Biochemist: The target is a putative pterin-4-alpha-carbinolamine dehydratase from Cyanobacteriota.

Target: MNCILSVLIIANVAAQGRVDTYPRLVPANQHTIVQAKNSFIRLSPTEVRLRMLNLPNWTTDGNTLFYTRTFEDFVEAINFINSLVEPAEQLNHHPDIRIQYNRVFLELTTHDAQGLTDLDFQLAQKISQLQVSPQSFN

Starting binder: SKEQVESYAATIKVLIRRIKKYLRQIGEVIESEEVDWDKLRFLLRQLRRHLIVLGEVVALYRRAKRELAAEEAAQ

This is the structural model for those sequences.
């Protein structure tokens, strides 16, 4: 059993059993909070780090979310990419997608905010839930 | 503001609860008959990330408390 599979199983069980959502941090400037629901407000570095706690298989440079996954073969990689369509269209927010045979690379950012917003994290969370094993559908 | 203090306190409570959970899970992995080193590495990474954020939110909480106390004293 490779470490990627073990990590994904642990993360998915935690997300499905009970998802601890952190209360949104109240920034020193109340103006930033008022704008958060429309998903155009750039998140503070601390808020980004807090939100990353719910995305254990993602990384960030503070302005972009990165996700890399290696699949058993090309068919499975393409199936994963196709599964991104529904959540991306529902949010009207789309990742940059790159594929190299059985490896998929995703990048999320909000260009209008010049950084990360709630929308990036909402999409990343939905994408992370797509990693649920077939047993989760019994 | 009072809302900030309450929000930071609630976040600290969630962080502490998750840290306790990871500590319990680490103990279970270590005591198993066959140690899953990949799972241990994952849990230690999650623990470290939560501890870093806890430190940051505690600092924000303490600052918000000082600012609220100063504001109330000025009134």
């Amino acid at each position: 059993m490779n470490c990627i599979l073990s990590v994904l199983i642990i993360a998915n069980v935690a997300a499905q059993g009970r998802v601890d959502t952190y209360p949104r941090l109240v920034p020193a400037n109340q103006h930033t909070i008022v704008q958060a629901k429309n998903s155009f407000i750039r998140l503070s570095p601390t808020e980004v780090r807090l939100r990353m706690l719910n995305l254990p298989n993602w990384t960030t440079d503070g302005n972009t979310l990165f996700y890399t996954r290696t699949f058993e073969d090309f068919v499975e990689a393409i199936n994963f990419i196709n599964s991104l369509v529904e959540p991306a269209e529902q949010l009207n927010h789309h990742p940059d997608i790159r594929i190299q045979y059985n490896r998929v690379f995703l990048e999320l950012t909000t260009h209008d905010a010049q950084g990360l917003t709630d929308l990036d994290f909402q999409l990343a969370q939905k994408i992370s839930q797509l990693q649920v094993s077939p047993q989760s559908f019994n | 503001s009072k809302e900030q203090v309450e929000s930071y306190a609630a976040t600290i409570k969630v962080l502490i609860r998750r840290i306790k959970k990871y500590l319990r899970q680490i103990g279970e992995v270590i005591e198993s008959e066959e140690v899953d080193w990949d799972k241990l590495r994952f849990l230690l990474r999650q623990l470290r990330r939560h501890l870093i954020v806890l430190g940051e939110v505690v600092a924000l909480y303490r600052r918000a408390k000082r600012e609220l106390a100063a504001e109330e004293a000025a009134q």

Structural biologist: All structures and binding outcomes here are computed predictions, not assay measurements.

Biochemist: What do R18Y, R49L and V53F do to binding?

Structural biologist: They greatly impair predicted binding, leaving no reliable pose. Originally, binder R18 in helix 1 hydrogen-bonds to target Y22 and N54. In helix 2, binder R49 grazes the target, while V53 nestles against target R49, L50 and L53. Phenylalanine may crowd that spot.

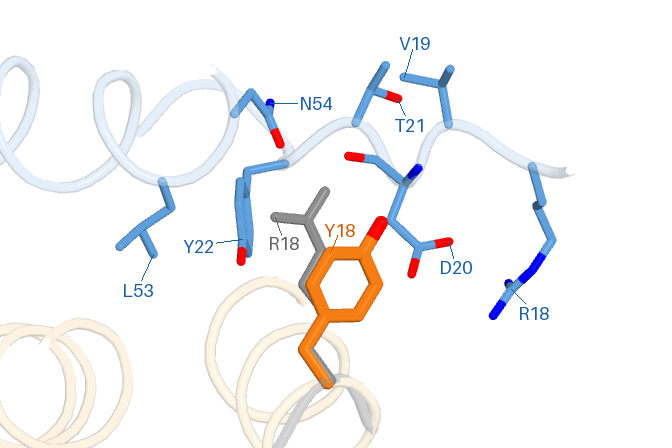
R18Y overlaid on the earlier pose near target Y22 and N54, with the old side chain gray, the new orange and the target blue. In every panel, a dashed line is a polar contact in that particular model; a bond that most other predictions lack is treated as absent in the text.

Biochemist: Is the Q4Y, R18L, H50M mutant an improvement?

Structural biologist: No, a large predicted regression, with no dependable placement. Binder Q4 only skims target P27, and H50 rests on target L53. Leucine cannot make R18's hydrogen bonds, which may contribute.

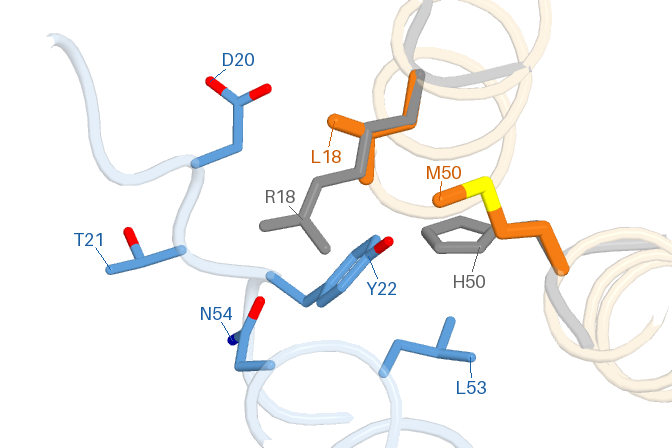
R18L and H50M overlaid near target Y22, L53 and N54.

Biochemist: If built, would L15Q, F42M, R49Y beat the best design so far?

Structural biologist: Probably not; it should fall far short, as no convincing complex emerges. Binder L15 lies against target Y22 and F42 against target P56, nonpolar contacts that polar glutamine and flexible methionine may serve poorly.

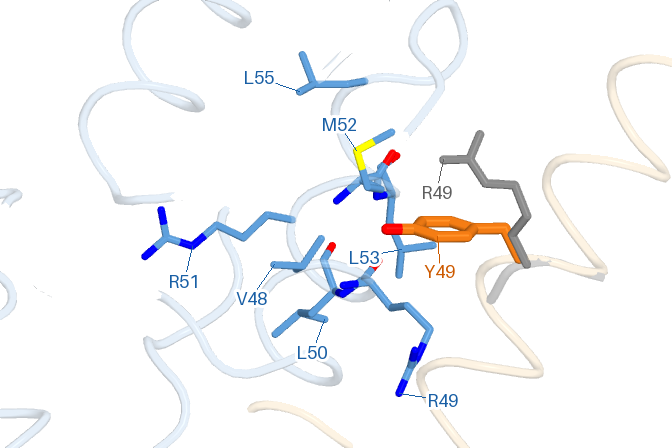
R49Y overlaid near target M52, L53 and L55.

Biochemist: Suppose we add E3D, V53Y and L60E. Which way does binding move?

Structural biologist: Sharply downward in the prediction, and the pose becomes uncertain. Binder E3 has no lasting contact and L60 just brushes target T46, so I suspect the bulky ring replacing V53.

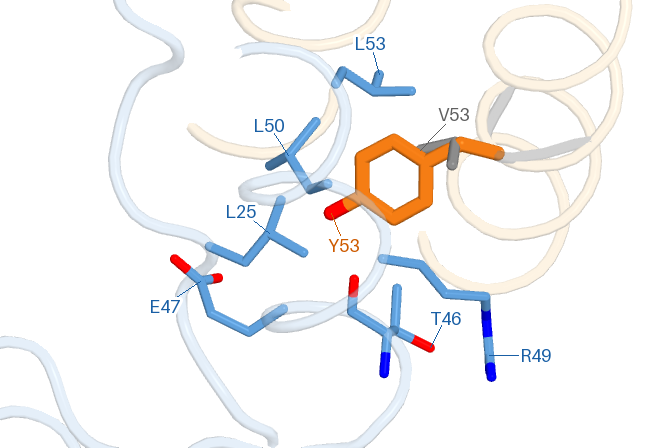
V53Y overlaid near target R49, L50 and L53.

Biochemist: Would D38V, K39I, V53Q outcompete the best design so far?

Structural biologist: No, it is expected to lose badly, with no trustworthy pose. Binder D38 and K39, in helix 2, make no stable contacts. Glutamine at 53 would bring a polar amide against the target's leucines, plausibly a poor match.

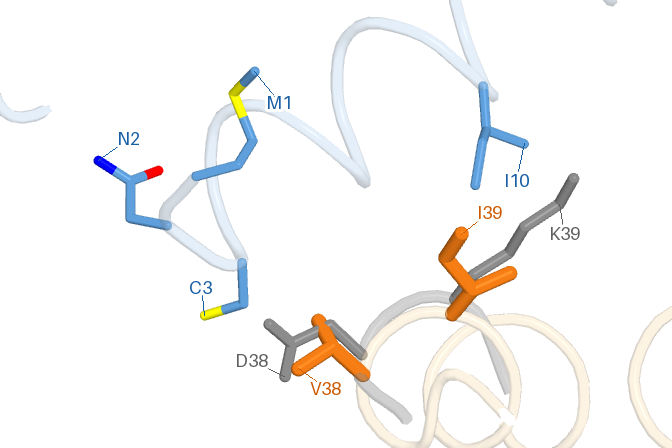
D38V and K39I overlaid near target M1, N2, C3 and I10.

Biochemist: How do Y8L, T11W and V57D affect binding?

Structural biologist: Predicted binding suffers heavily, and the binder cannot be placed with confidence. In helix 1, Y8 leans on target L25, and T11 on target Y22 and L50, where tryptophan may be too large. Binder V57 has no regular partner.

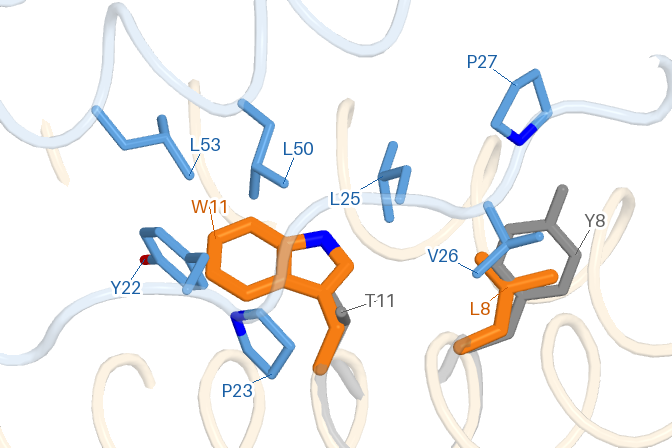
Y8L and T11W overlaid near target Y22, L25 and L50.

Biochemist: Do Y8N, T11F and V53S improve things?

Structural biologist: No, they are a predicted regression. In a shifted pose, binder N8 loses target L25, F11 keeps only target L50, and S53 only target L53. Binder L15 and E56 lose packing too, apparently outweighing new hydrogen bonds from R45 and Q46 to the target backbone.

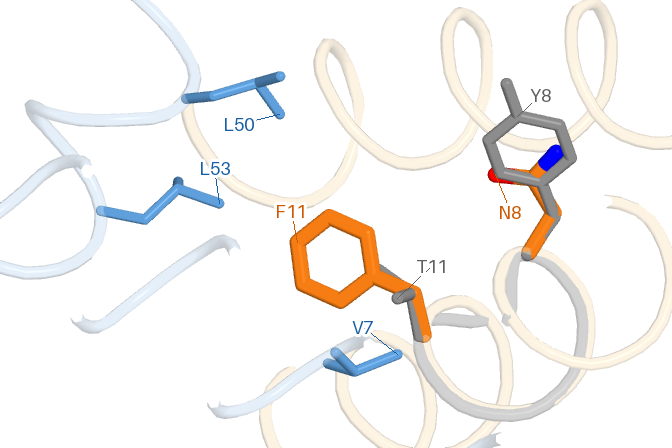
Y8N and T11F in the new pose, near target V7, L50 and L53.

Biochemist: Would a Y8F, K39Q, V53I mutant beat the best design so far?

Structural biologist: Probably not; it is modelled as far weaker, without a credible pose. At the interface, binder Y8 only loses a hydroxyl and V53 gains a carbon. The valine's site may be tight, but the contacts don't settle it.

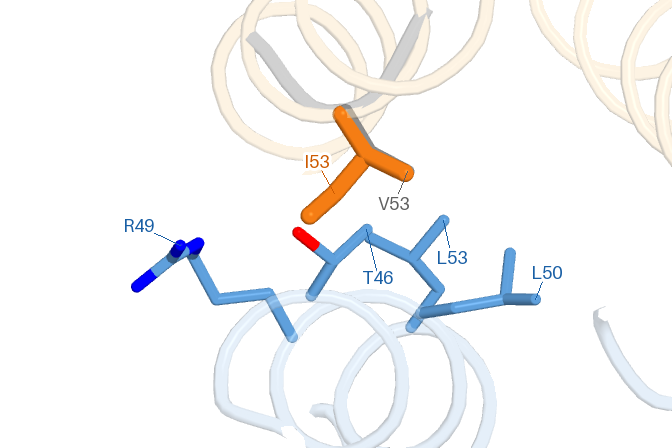
V53I overlaid near target T46, R49, L50 and L53.

Biochemist: With T11I, E56D and R62E, where does binding go?

Structural biologist: Upward, the prediction says, so all three stay. The pose shifts, and binder I11 gives up threonine's contacts. In helix 2, the shorter D56 keeps the salt bridge to target R49 and packs against target T46 instead, while position 62 remains uninvolved. Binder Q46 gains a hydrogen bond to target P56's backbone. No single mutation can be credited.

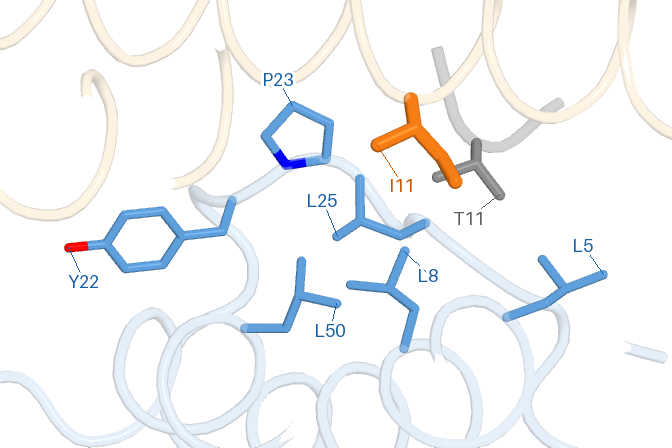
T11I near target Y22, L25 and L50.

Biochemist: Would adding S7D, Y22W and R49K outcompete that design?

Structural biologist: No, it is predicted to lose heavily, with no reliable pose. Binder S7 and Y22, in helix 1, lack stable contacts, but binder R49 now hydrogen-bonds to the backbone of target L55 and W58. Lysine keeps the charge, yet may not bridge both carbonyls as arginine's broad guanidinium can.

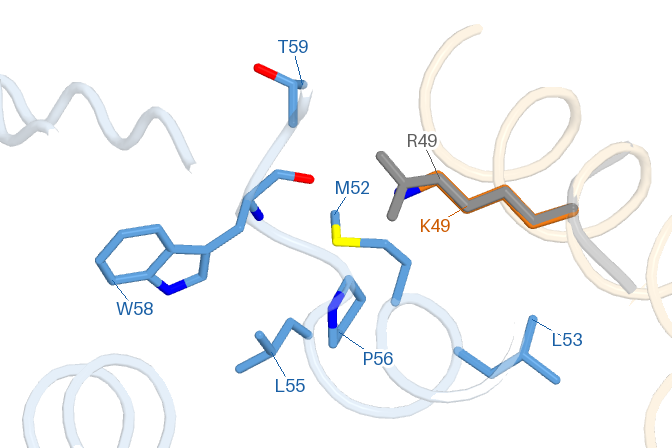
R49K overlaid near target L55, P56 and W58.

Biochemist: What is the effect of Q46F, R49W and D56R?

Structural biologist: They severely weaken predicted binding, and no clear pose survives. The rings replace binder Q46 and R49, both hydrogen-bond donors to the target's loop, while D56R would set a positive charge against its former partner, target R49.

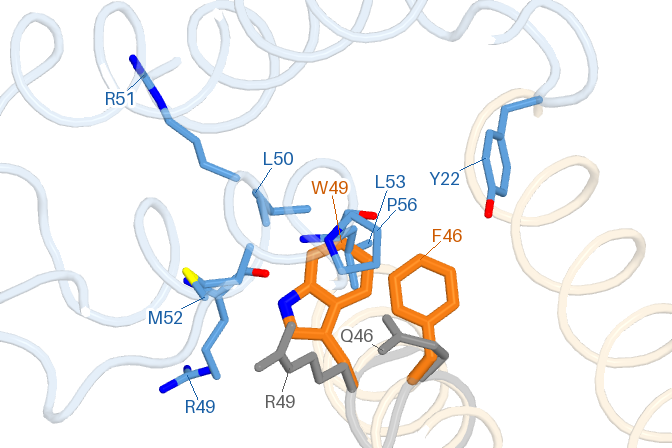
Q46F and R49W overlaid near target M52, L53 and P56.

Biochemist: Are R18D, F42V and R45K an improvement?

Structural biologist: No, computed binding declines. The pose moves, and binder D18 hydrogen-bonds to target Y22 in place of arginine's bond to target P23's backbone. The smaller V42 loses target P56, and binder K45 and Q46 no longer bond to that proline's backbone. The looser hold on this loop may explain the decline.

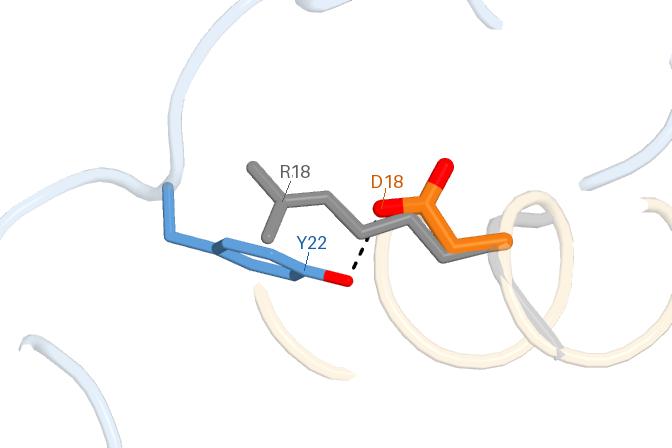
R18D in the new pose, beside target Y22.

Biochemist: If made, would L15I, K39R, L60I beat the best design so far?

Structural biologist: Most likely, yes, by the prediction, and all three are kept. In an altered pose, binder I15 packs against target L53, which leucine only grazed. That nonpolar fit may help, though it isn't tested alone. Binder positions 39 and 60 make no lasting contact before or after.

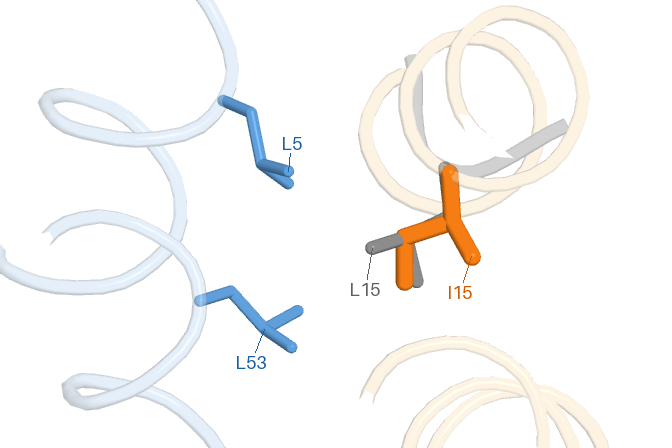
L15I in the new pose, near target L5 and L53.

Biochemist: If that design acquires Q4G, S7A and R49M, which way does binding move?

Structural biologist: Steeply downward in the model, with a changed pose. Binder G4 loses a faint contact, and A7 swaps a hydrogen bond to target N12 for packing on target L8. Methionine at 49 cannot reproduce arginine's bonds to the loop and merely brushes target L53, probably the larger cost.

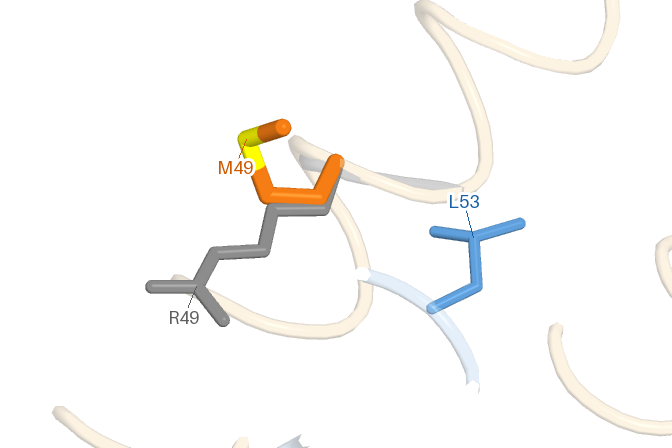
R49M in the new pose, beside target L53.

Biochemist: Would V14E, G27A, R39Y outcompete the best design so far?

Structural biologist: Yes, it is predicted to, and these carry forward. The pose shifts and binder position 14 loses its packing against target I4 and L5. None of the new residues holds a target contact, so contacts don't explain the gain. Alanine at 27 might stabilize helix 1.

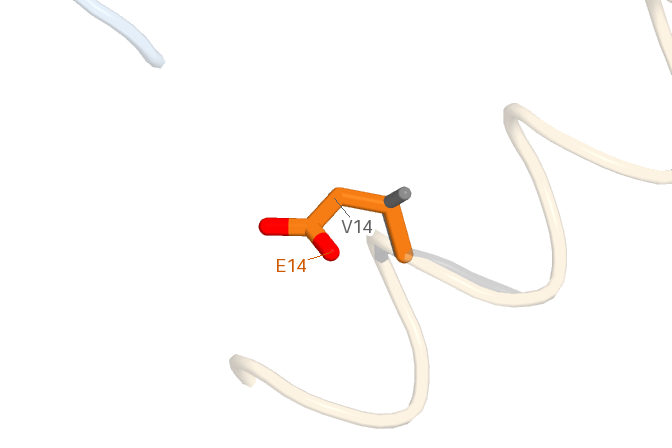
V14E in the new pose, with no target residue close enough to draw.

Biochemist: What do A10V, I11M and R49N do?

Structural biologist: They greatly reduce predicted binding, and the binder repositions. Its residue 10 stays out of contact, while M11 reaches target V26 and packs against L50. The short N49 loses the bonds to target L55 and W58, which that extra packing seemingly cannot offset.

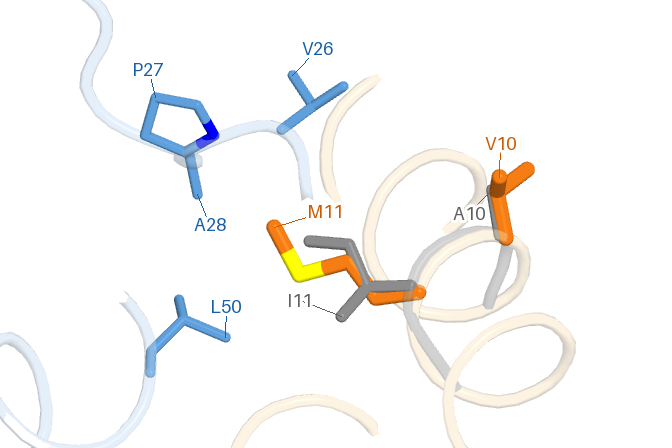
A10V and I11M in the new pose, near target V26 and L50.

Biochemist: Which design is best overall, and what does this target want?

Structural biologist: The one carrying T11I, V14E, L15I, G27A, K39Y, E56D, L60I and R62E. It is predicted to bind far better than the start, with a confidently modelled interface.

Final binder: SKEQVESYAAIIKEIIRRIKKYLRQIAEVIESEEVDWDYLRFLLRQLRRHLIVLGDVVAIYERAKRELAAEEAAQ

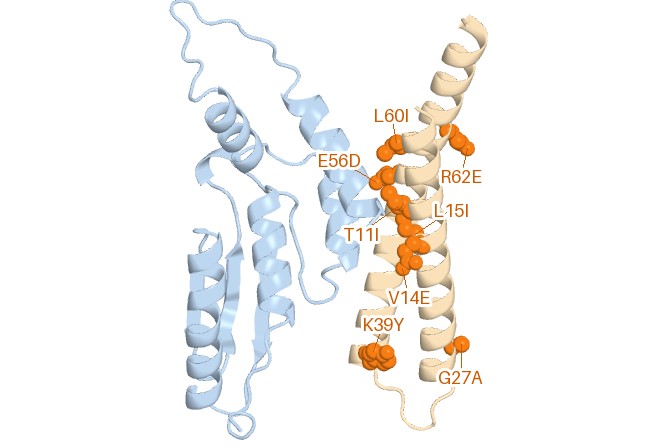
The final complex, with the target pale blue, the binder pale orange and mutated side chains as orange spheres.

Structural biologist: The predictions favor covering target L53 with binder I15, H50 and V53, and donating hydrogen bonds to exposed backbone: binder R45 and Q46 to target P56, and binder R49 to target L55 and W58. They also favor binder F42 against target P56, binder R18 bonding to target L53 and N54, and an acid at binder 56 facing target R49.

Avoid bulkier or polar residues at binder 53, replacing binder R18 or R49, and a positive charge at binder 56. Every mutant making such a change fares worse in prediction, though mutations always come together, so each position's role remains an inference.